# A nanobody against a pentapeptide repeat-containing protein

The surface this nanobody covers on its target, a pentapeptide repeat-containing protein, is made mostly of loops, where charged side chains alternate with glycines and prolines.

Target sequence: MGQPKLLDTPLYALLHKDDIRGFNQERPKEGPIDMRGGDFRGLDLRDLDAGGVDFTDAYFRSADLRGLDLRDCSLEGASLAHAQISGAYFPPELSADEILMSVNFGTRLRYRTR

Starting nanobody: QVQLVESGGGVVQPGRSLRLSCAASGFTDRFYIMGWYRQAPGKQRELVASILSSGGRTNYADSVKGRFTISRDNSKNTMYLQMNSLKPEDTAVYYCAKIKYGNRADGYDYWGQGTQVTVSS

This is the structural model for those sequences.
Amino acid sequence: MGQPKLLDTPLYALLHKDDIRGFNQERPKEGPIDMRGGDFRGLDLRDLDAGGVDFTDAYFRSADLRGLDLRDCSLEGASLAHAQISGAYFPPELSADEILMSVNFGTRLRYRTR
Amino acid sequence: QVQLVESGGGVVQPGRSLRLSCAASGFTDRFYIMGWYRQAPGKQRELVASILSSGGRTNYADSVKGRFTISRDNSKNTMYLQMNSLKPEDTAVYYCAKIKYGNRADGYDYWGQGTQVTVSS
Repeated sequence: MGQPKLLDTPLYALLHKDDIRGFNQERPKEGPIDMRGGDFRGLDLRDLDAGGVDFTDAYFRSADLRGLDLRDCSLEGASLAHAQISGAYFPPELSADEILMSVNFGTRLRYRTR
Repeated sequence: QVQLVESGGGVVQPGRSLRLSCAASGFTDRFYIMGWYRQAPGKQRELVASILSSGGRTNYADSVKGRFTISRDNSKNTMYLQMNSLKPEDTAVYYCAKIKYGNRADGYDYWGQGTQVTVSS
């Protein structure tokens, strides 16, 4: 089982400095932005322009995701243990039950198969 | 196996329109970016337009903004490039591509064989 990674990119560093505005200004417009397996535990990510970010296998334990539009992200395999998610929009491939299980129990998000 | 098949190229006069299509198959990943690239003789291949797999984000080269539109039809797994107000400098081979991102070893770039667009009087 992998551990959360501290990614070595400038965009990731901005999030860990709580500089969400800086991230939003510097990011490529369309993405994709590679954040796979990244450690976002405990971060306040409100106001993040998250579209096009690849959060596959990322860790959001206790992160604040309230109000985010995550529909254009990948969250497959991510963990949301105890994250704040009110008002967030999730990718349509994730059922409400899958999201609730991850928030309550830290399970990895699994997209519905087609 | 991933396959990308372009169509819709041709010879047209300046000011006319063409629509390119890219039929895609064999993708196993749900999150990716696709795009149209072009290469004129003696020049480097350049991005023309790109679209995220969700369809929610697009990008355009400055030289084509306002004239070209990229789109996807998810039901057909097909990407389109609508090219309006064509100019001679748009003459190039146009490639459909699925481009890896990040530095992980598990991704590959995939390219179609290309379709010629020629804009001349």

All structures here are computed, and every verdict on binding comes from a prediction of the interface, not a measurement. Residues are numbered sequentially along each chain, without an antibody numbering scheme. Each mutant is made from and compared with the reference, the best nanobody so far.

## 1. G102T

Problem: What happens when the binder's CDR3 takes the swap G102T?

Solution: The mutant is a better predicted binder and becomes the reference. Glycine only grazes target D34, whereas threonine rests against target P28 and G31 and hydrogen-bonds to the backbone of P32, including a bond between the two main chains. This closer pairing probably outweighs the contacts lost elsewhere, with target R36 and Y111 among others.

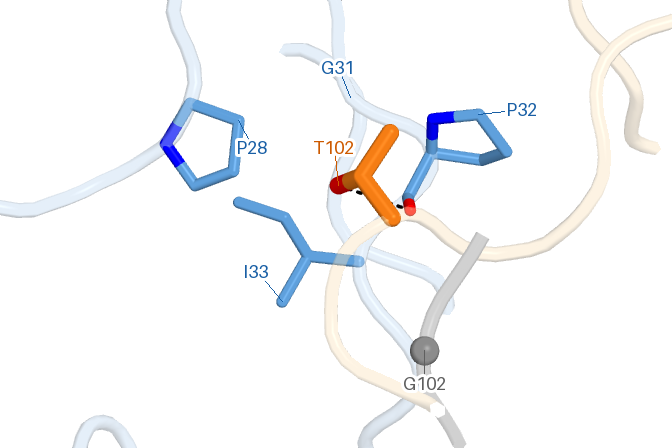
G102T near target P28, G31 and P32 (blue), with the old residue gray, the new one orange and the old binder laid onto the new pose. These views use one predicted model apiece and draw its polar contacts as dashes; some don't hold up in repeat predictions, and the text doesn't count them.

## 2. F31H

Problem: How does F31H, in CDR1, affect the design?

Solution: It gives a far poorer predicted binder. Phenylalanine lies across target G52, V53, D54, C73 and S74 and reaches P32. With histidine, the nanobody cannot be placed reliably, suggesting that a smaller, more polar ring covers this patch badly.

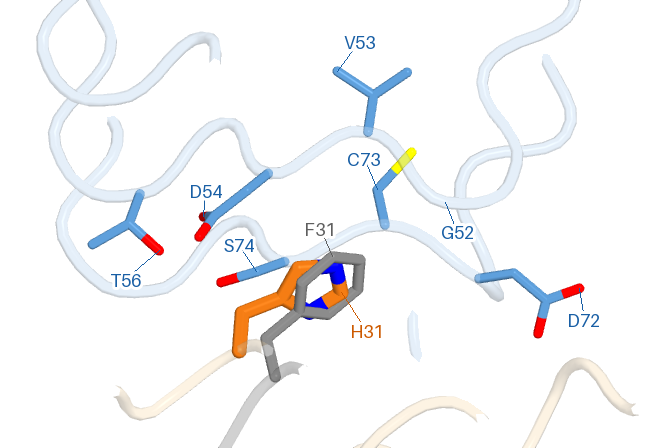
F31H beside target G52, V53, D54, C73 and S74.

## 3. F31W

Problem: What about F31W at the same position?

Solution: This too is a far poorer predicted binder, with no trustworthy pose. Tryptophan is aromatic, but its double ring may not fit where phenylalanine meets target V53 and C73. Shape seems to matter as well as chemistry.

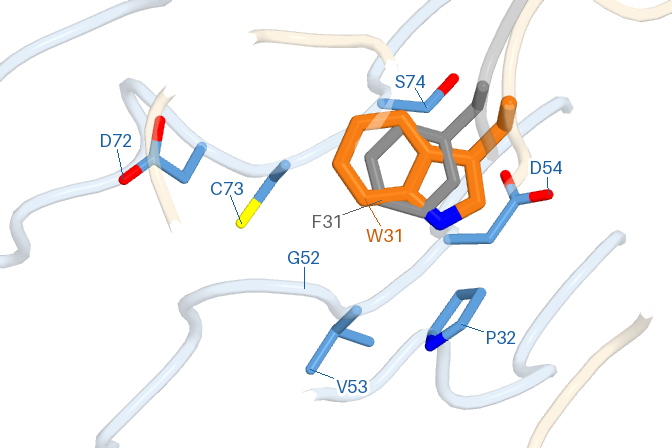
F31W among target P32, G52, V53, C73 and S74.

## 4. G56S

Problem: What comes of adding a small hydroxyl side chain to CDR2 with G56S?

Solution: A better predicted binder results, and the swap is kept. Glycine scarcely reaches target D72, while serine hydrogen-bonds to it. A hydroxyl is a good partner for a carboxylate, which plausibly explains the gain even though binder R57 loses its salt bridge to target D49.

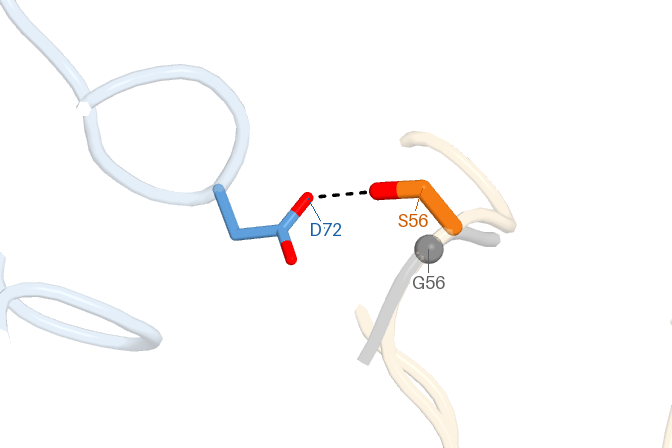
G56S next to target D72.

## 5. Y101W

Problem: How does the CDR3 swap Y101W fare?

Solution: The mutant is a much poorer predicted binder. Both rings lie against target P32, I33, D34, R36 and D54, but only tyrosine hydrogen-bonds to R36 and D54. Since the same neighbours remain, the missing hydroxyl is the likely cause.

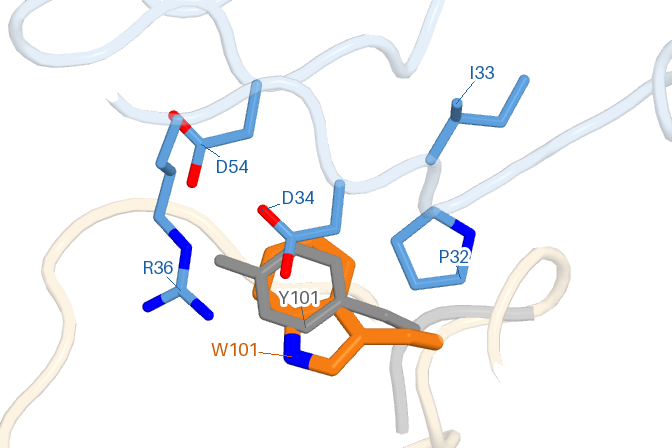
Y101W against target P32, I33, D34, R36 and D54.

## 6. I33Y and T102F

Problem: What do I33Y in CDR1 and T102F in CDR3 do together?

Solution: They make a better predicted binder, and both enter the reference. Binder Y33 keeps isoleucine's contacts with target G31 and P32 and adds E30 and G52. Binder F102 gives up one of threonine's hydrogen bonds but retains the main-chain bond to target P32, still covers P28 and G31, and also reaches E30. Binder S50 gains a hydrogen bond to the backbone of target E30.

Flat rings may suit the backbone that glycine leaves exposed in this loop, though neither swap can be credited alone.

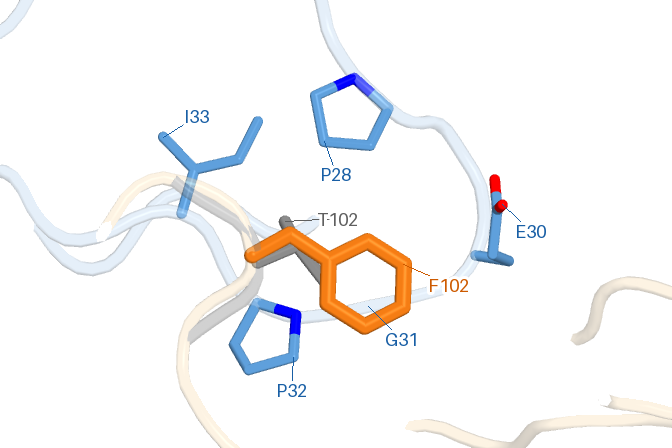
T102F beside target P28, E30, G31 and P32.

## 7. Y101H

Problem: What is the effect of Y101H in CDR3?

Solution: Histidine yields a poorer predicted binder. It keeps the hydrogen bond to target D54 but loses the one to R36 and the contact with I33. Binder I99 and N103 also lose packing. Retaining part of tyrosine's polar bonding may be why histidine costs less than tryptophan.

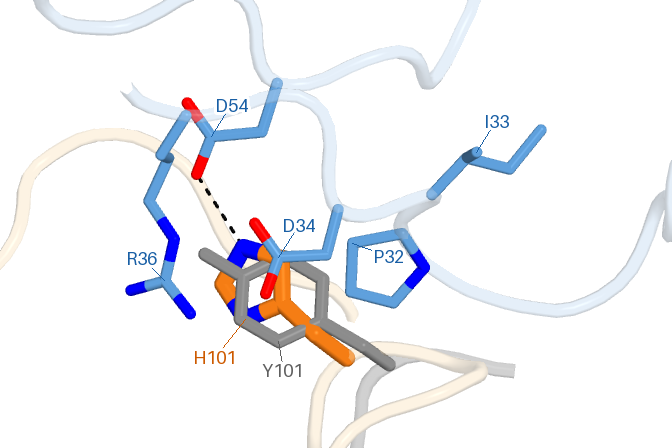
Y101H with target P32, I33, D34, R36 and D54.

## 8. N103W

Problem: Further along CDR3, what does N103W change?

Solution: The design becomes a poorer predicted binder. Asparagine sits against target I33 and D34 and hydrogen-bonds to the D34 backbone. Tryptophan instead meets target P10 and L11, while binder F102 loses contact with target E30 and G31. The new hydrophobic contacts apparently do not repay these losses.

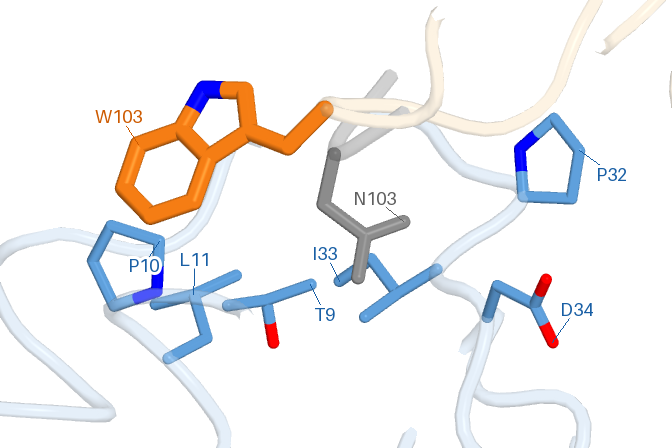
N103W near target P10, L11, I33 and D34.

## 9. F31S and S56R

Problem: What follows from pairing F31S in CDR1 with S56R in CDR2?

Solution: The pair produces a far poorer predicted binder with no dependable pose. It removes both the ring over target V53 and C73 and the hydroxyl bonded to target D72. The other swaps at binder position 31 make F31S a suspect, but S56R may contribute.

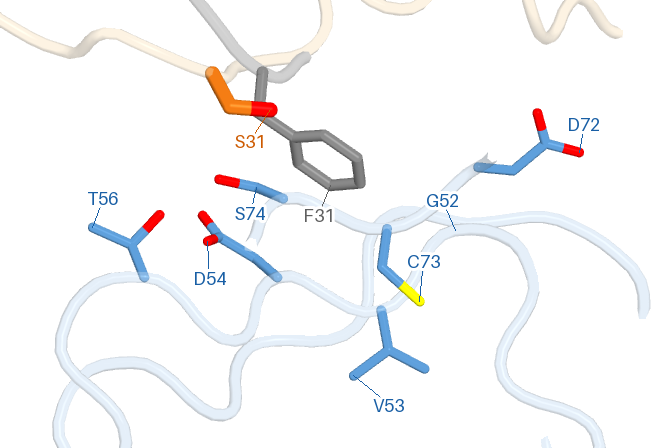
F31S by target G52, V53, D54, C73 and S74.

## 10. Y33T

Problem: How does the design respond to Y33T in CDR1?

Solution: It is a much poorer predicted binder. Tyrosine spans target E30, G31, P32 and G52, while threonine reaches only G31. Binder S50 loses its bond to target E30, and binder F102 loses target E30 and G31, so the tyrosine may also support its neighbours' contacts.

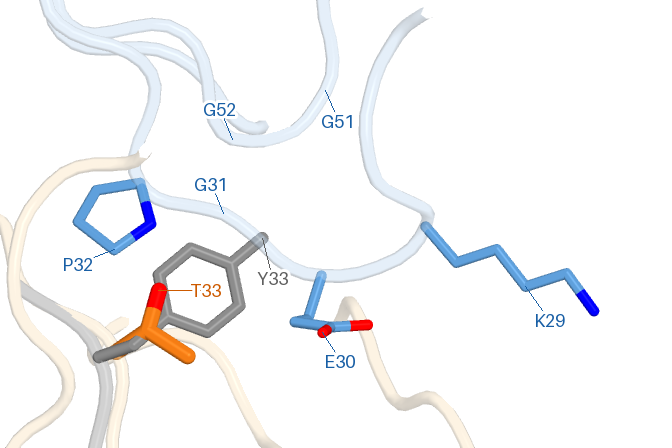
Y33T facing target E30, G31, P32 and G52.

## 11. R57F

Problem: Binder R57, in CDR2, lies near another positive charge, target R27. What does R57F do?

Solution: It leaves a far poorer predicted binder. Phenylalanine removes the like-charge pairing, keeps contact with target G51 and D72, and adds G52. However, binder S50 and F102 both lose their hold on target E30. Whatever arginine provides seems to outweigh any repulsion.

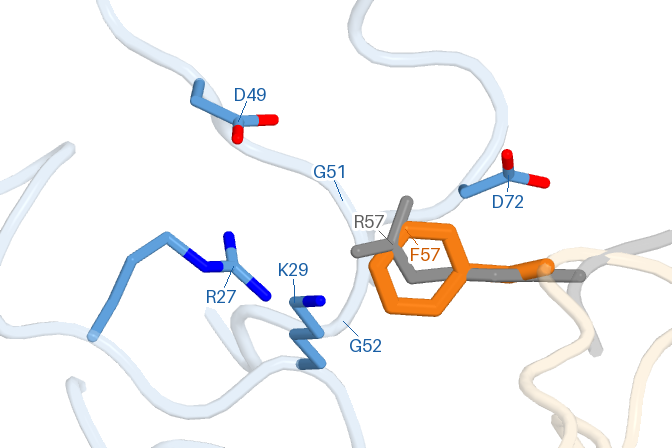
R57F among target R27, G51, G52 and D72.

## 12. R30D and S56H

Problem: Where do R30D in CDR1 and S56H in CDR2 take the design?

Solution: Together they give a far poorer predicted binder. Binder R30 forms a salt bridge with target E76, whereas aspartate, negative like E76, finds no lasting partner. Histidine merely brushes target D72, without serine's hydrogen bond. Some contacts with target E30 and P32 also go. Either swap, or both, could be responsible.

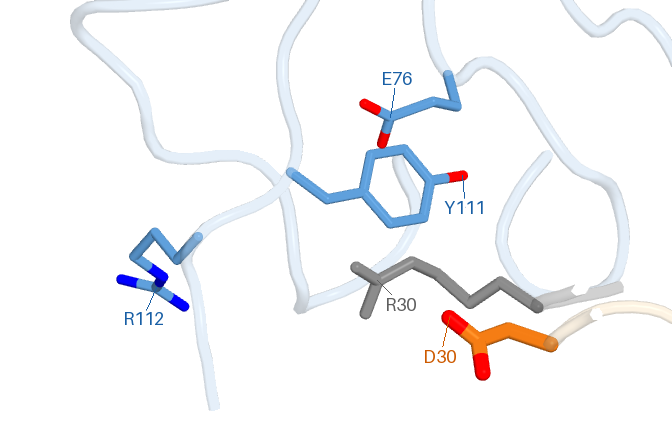
R30D near target E76, Y111 and R112.

## 13. R57Y

Problem: What happens in CDR2 with R57Y?

Solution: A far poorer predicted binder emerges, and its placement is uncertain. Tyrosine lacks the charge and flexibility of the arginine lying along target G51 and D72, but there are no reliable new contacts to explain the result.

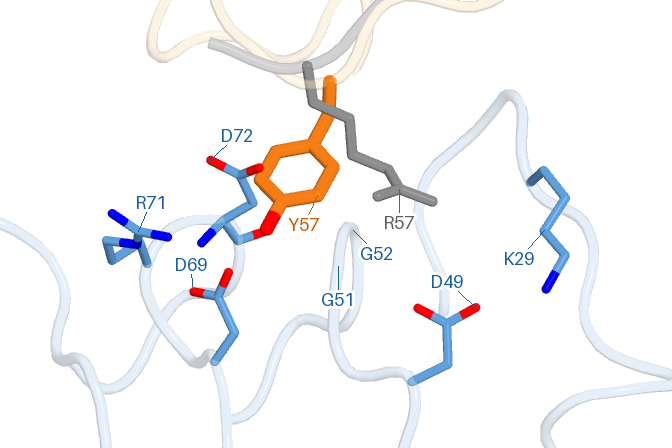
R57Y, laid onto the earlier design's pose, near target D49, G51 and D72.

## 14. K100V and N103F

Problem: How do two CDR3 swaps, K100V and N103F, work out?

Solution: This mutant is a much poorer predicted binder. Lysine and valine alike only skim target P32. Phenylalanine trades asparagine's packing on target I33 and D34, and its backbone hydrogen bond, for contact with T9. Binder Y101 also loses target I33. The pattern resembles N103W, although K100V may share the blame.

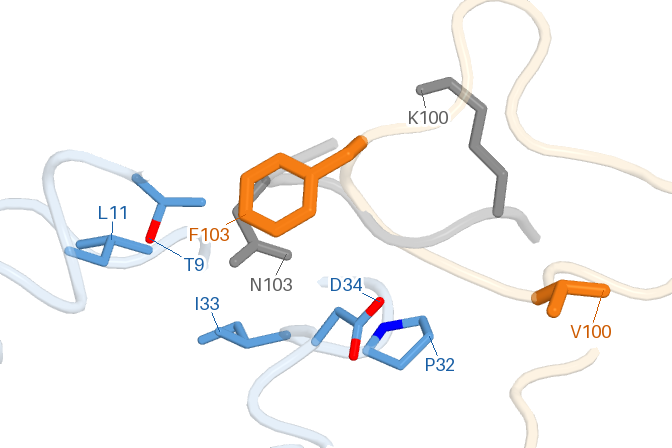
N103F and K100V with target T9, P32, I33 and D34.

## 15. L52G

Problem: What does the CDR2 swap L52G bring?

Solution: Glycine makes for a poorer predicted binder. Leucine leans on target D72, while glycine has no persistent contact. Binder S54 gains a hydrogen bond to target D72, seemingly too little to offset the lost packing or a more flexible loop.

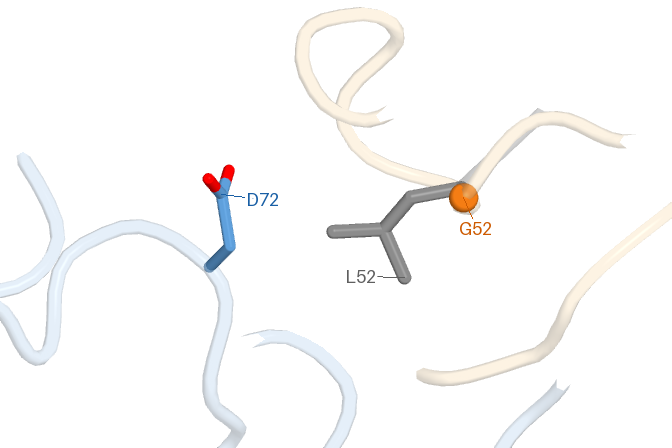
L52G beside target D72.

## 16. R57Q

Problem: How does a neutral, polar side chain fare in CDR2 with R57Q?

Solution: The result is a far poorer predicted binder. Glutamine makes only glancing contact with target G51, D72 and nearby residues, and binder L47 and S50 both lose target E30. All three replacements for binder R57 remove a long, positive side chain, which may be valuable on this largely acidic surface.

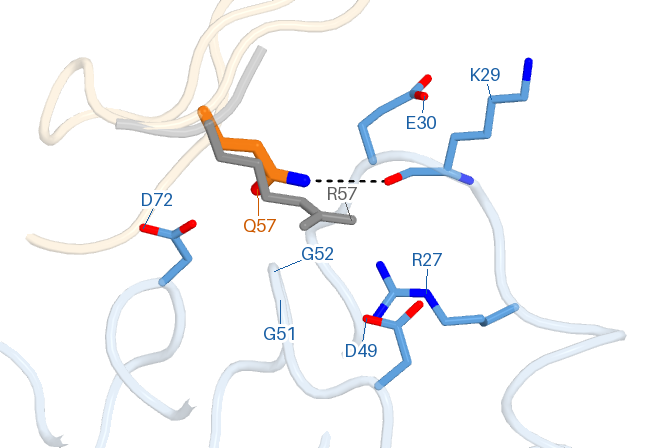
R57Q among target R27, E30, D49, G51 and D72.

## 17. Y33Q

Problem: What is the outcome of Y33Q in CDR1?

Solution: It is a much poorer predicted binder. Glutamine keeps contact with target G31 and P32 and even hydrogen-bonds to the G31 backbone, but it misses E30 and G52. Binder S50 loses its hydrogen bond, and binder I99 leaves target P32. The new bond appears to be no substitute for the ring's broad coverage.

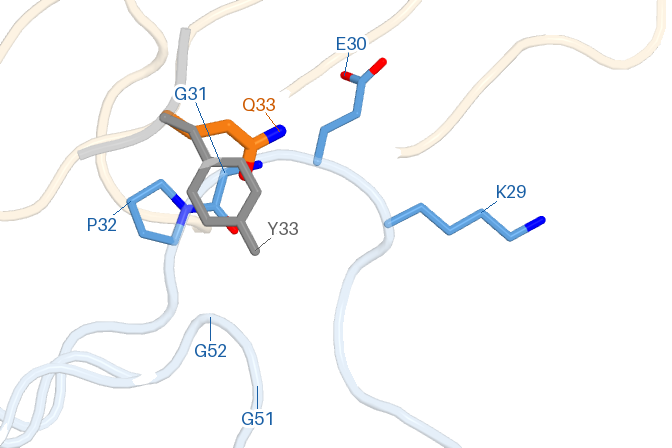
Y33Q against target E30, G31, P32 and G52.

## 18. Y33N

Problem: What about a shorter amide at that position, Y33N?

Solution: Asparagine also gives a far poorer predicted binder, this time without a credible pose. It is probably too small to bridge target E30 and G52 as tyrosine does.

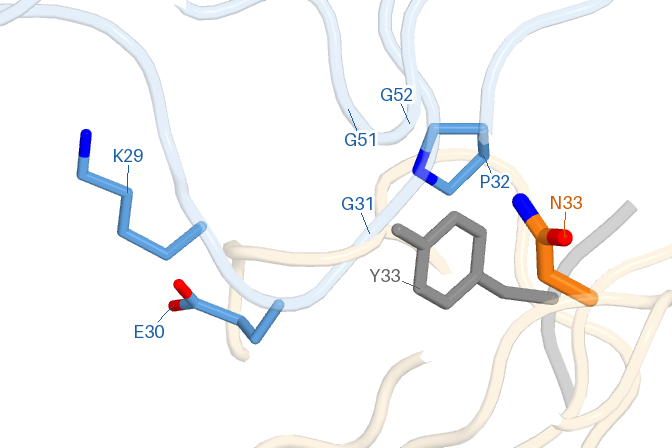
Y33N, laid onto the earlier design's pose, near target E30, G31, P32 and G52.

## What this target wants from a binder

The best design is mutant 6, a far better predicted binder than the start, from which it differs by I33Y, G56S and G102F.

Final nanobody: QVQLVESGGGVVQPGRSLRLSCAASGFTDRFYYMGWYRQAPGKQRELVASILSSGSRTNYADSVKGRFTISRDNSKNTMYLQMNSLKPEDTAVYYCAKIKYFNRADGYDYWGQGTQVTVSS

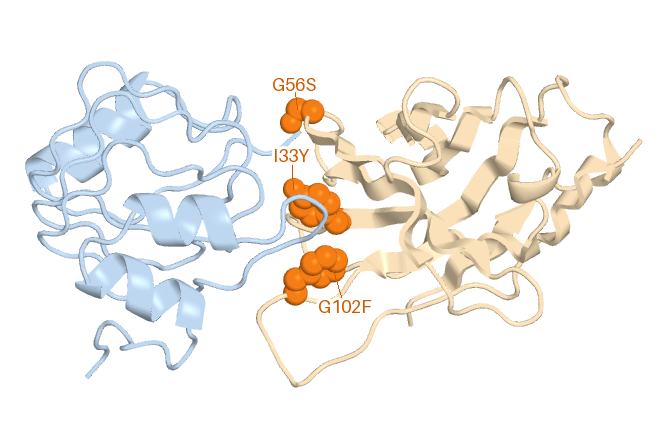
The final complex, with the target pale blue, the binder pale orange and side chains that differ from the start as orange spheres.

The predictions favor well-matched aromatic rings spread over the target's loops. Binder F31 covers the patch around target V53 and C73, where neither histidine nor tryptophan serves. Binder Y33 and F102, introduced together, lie along target E30 to P32. At binder position 101, tyrosine supplies both a ring and hydrogen bonds to target R36 and D54.

Around these rings, the models prefer small polar side chains: binder S56 for target D72, and binder N103 for the backbone of target D34. They also favor leucine at binder position 52 and arginine at 57, despite the nearby like charge. The salt bridge from binder R30 to target E76 may help, but it is never tested alone.

For predicted binding, the swaps to avoid are those that resize binder F31 or Y101, shrink Y33 or L52, replace R57, or put a bulky ring in place of N103.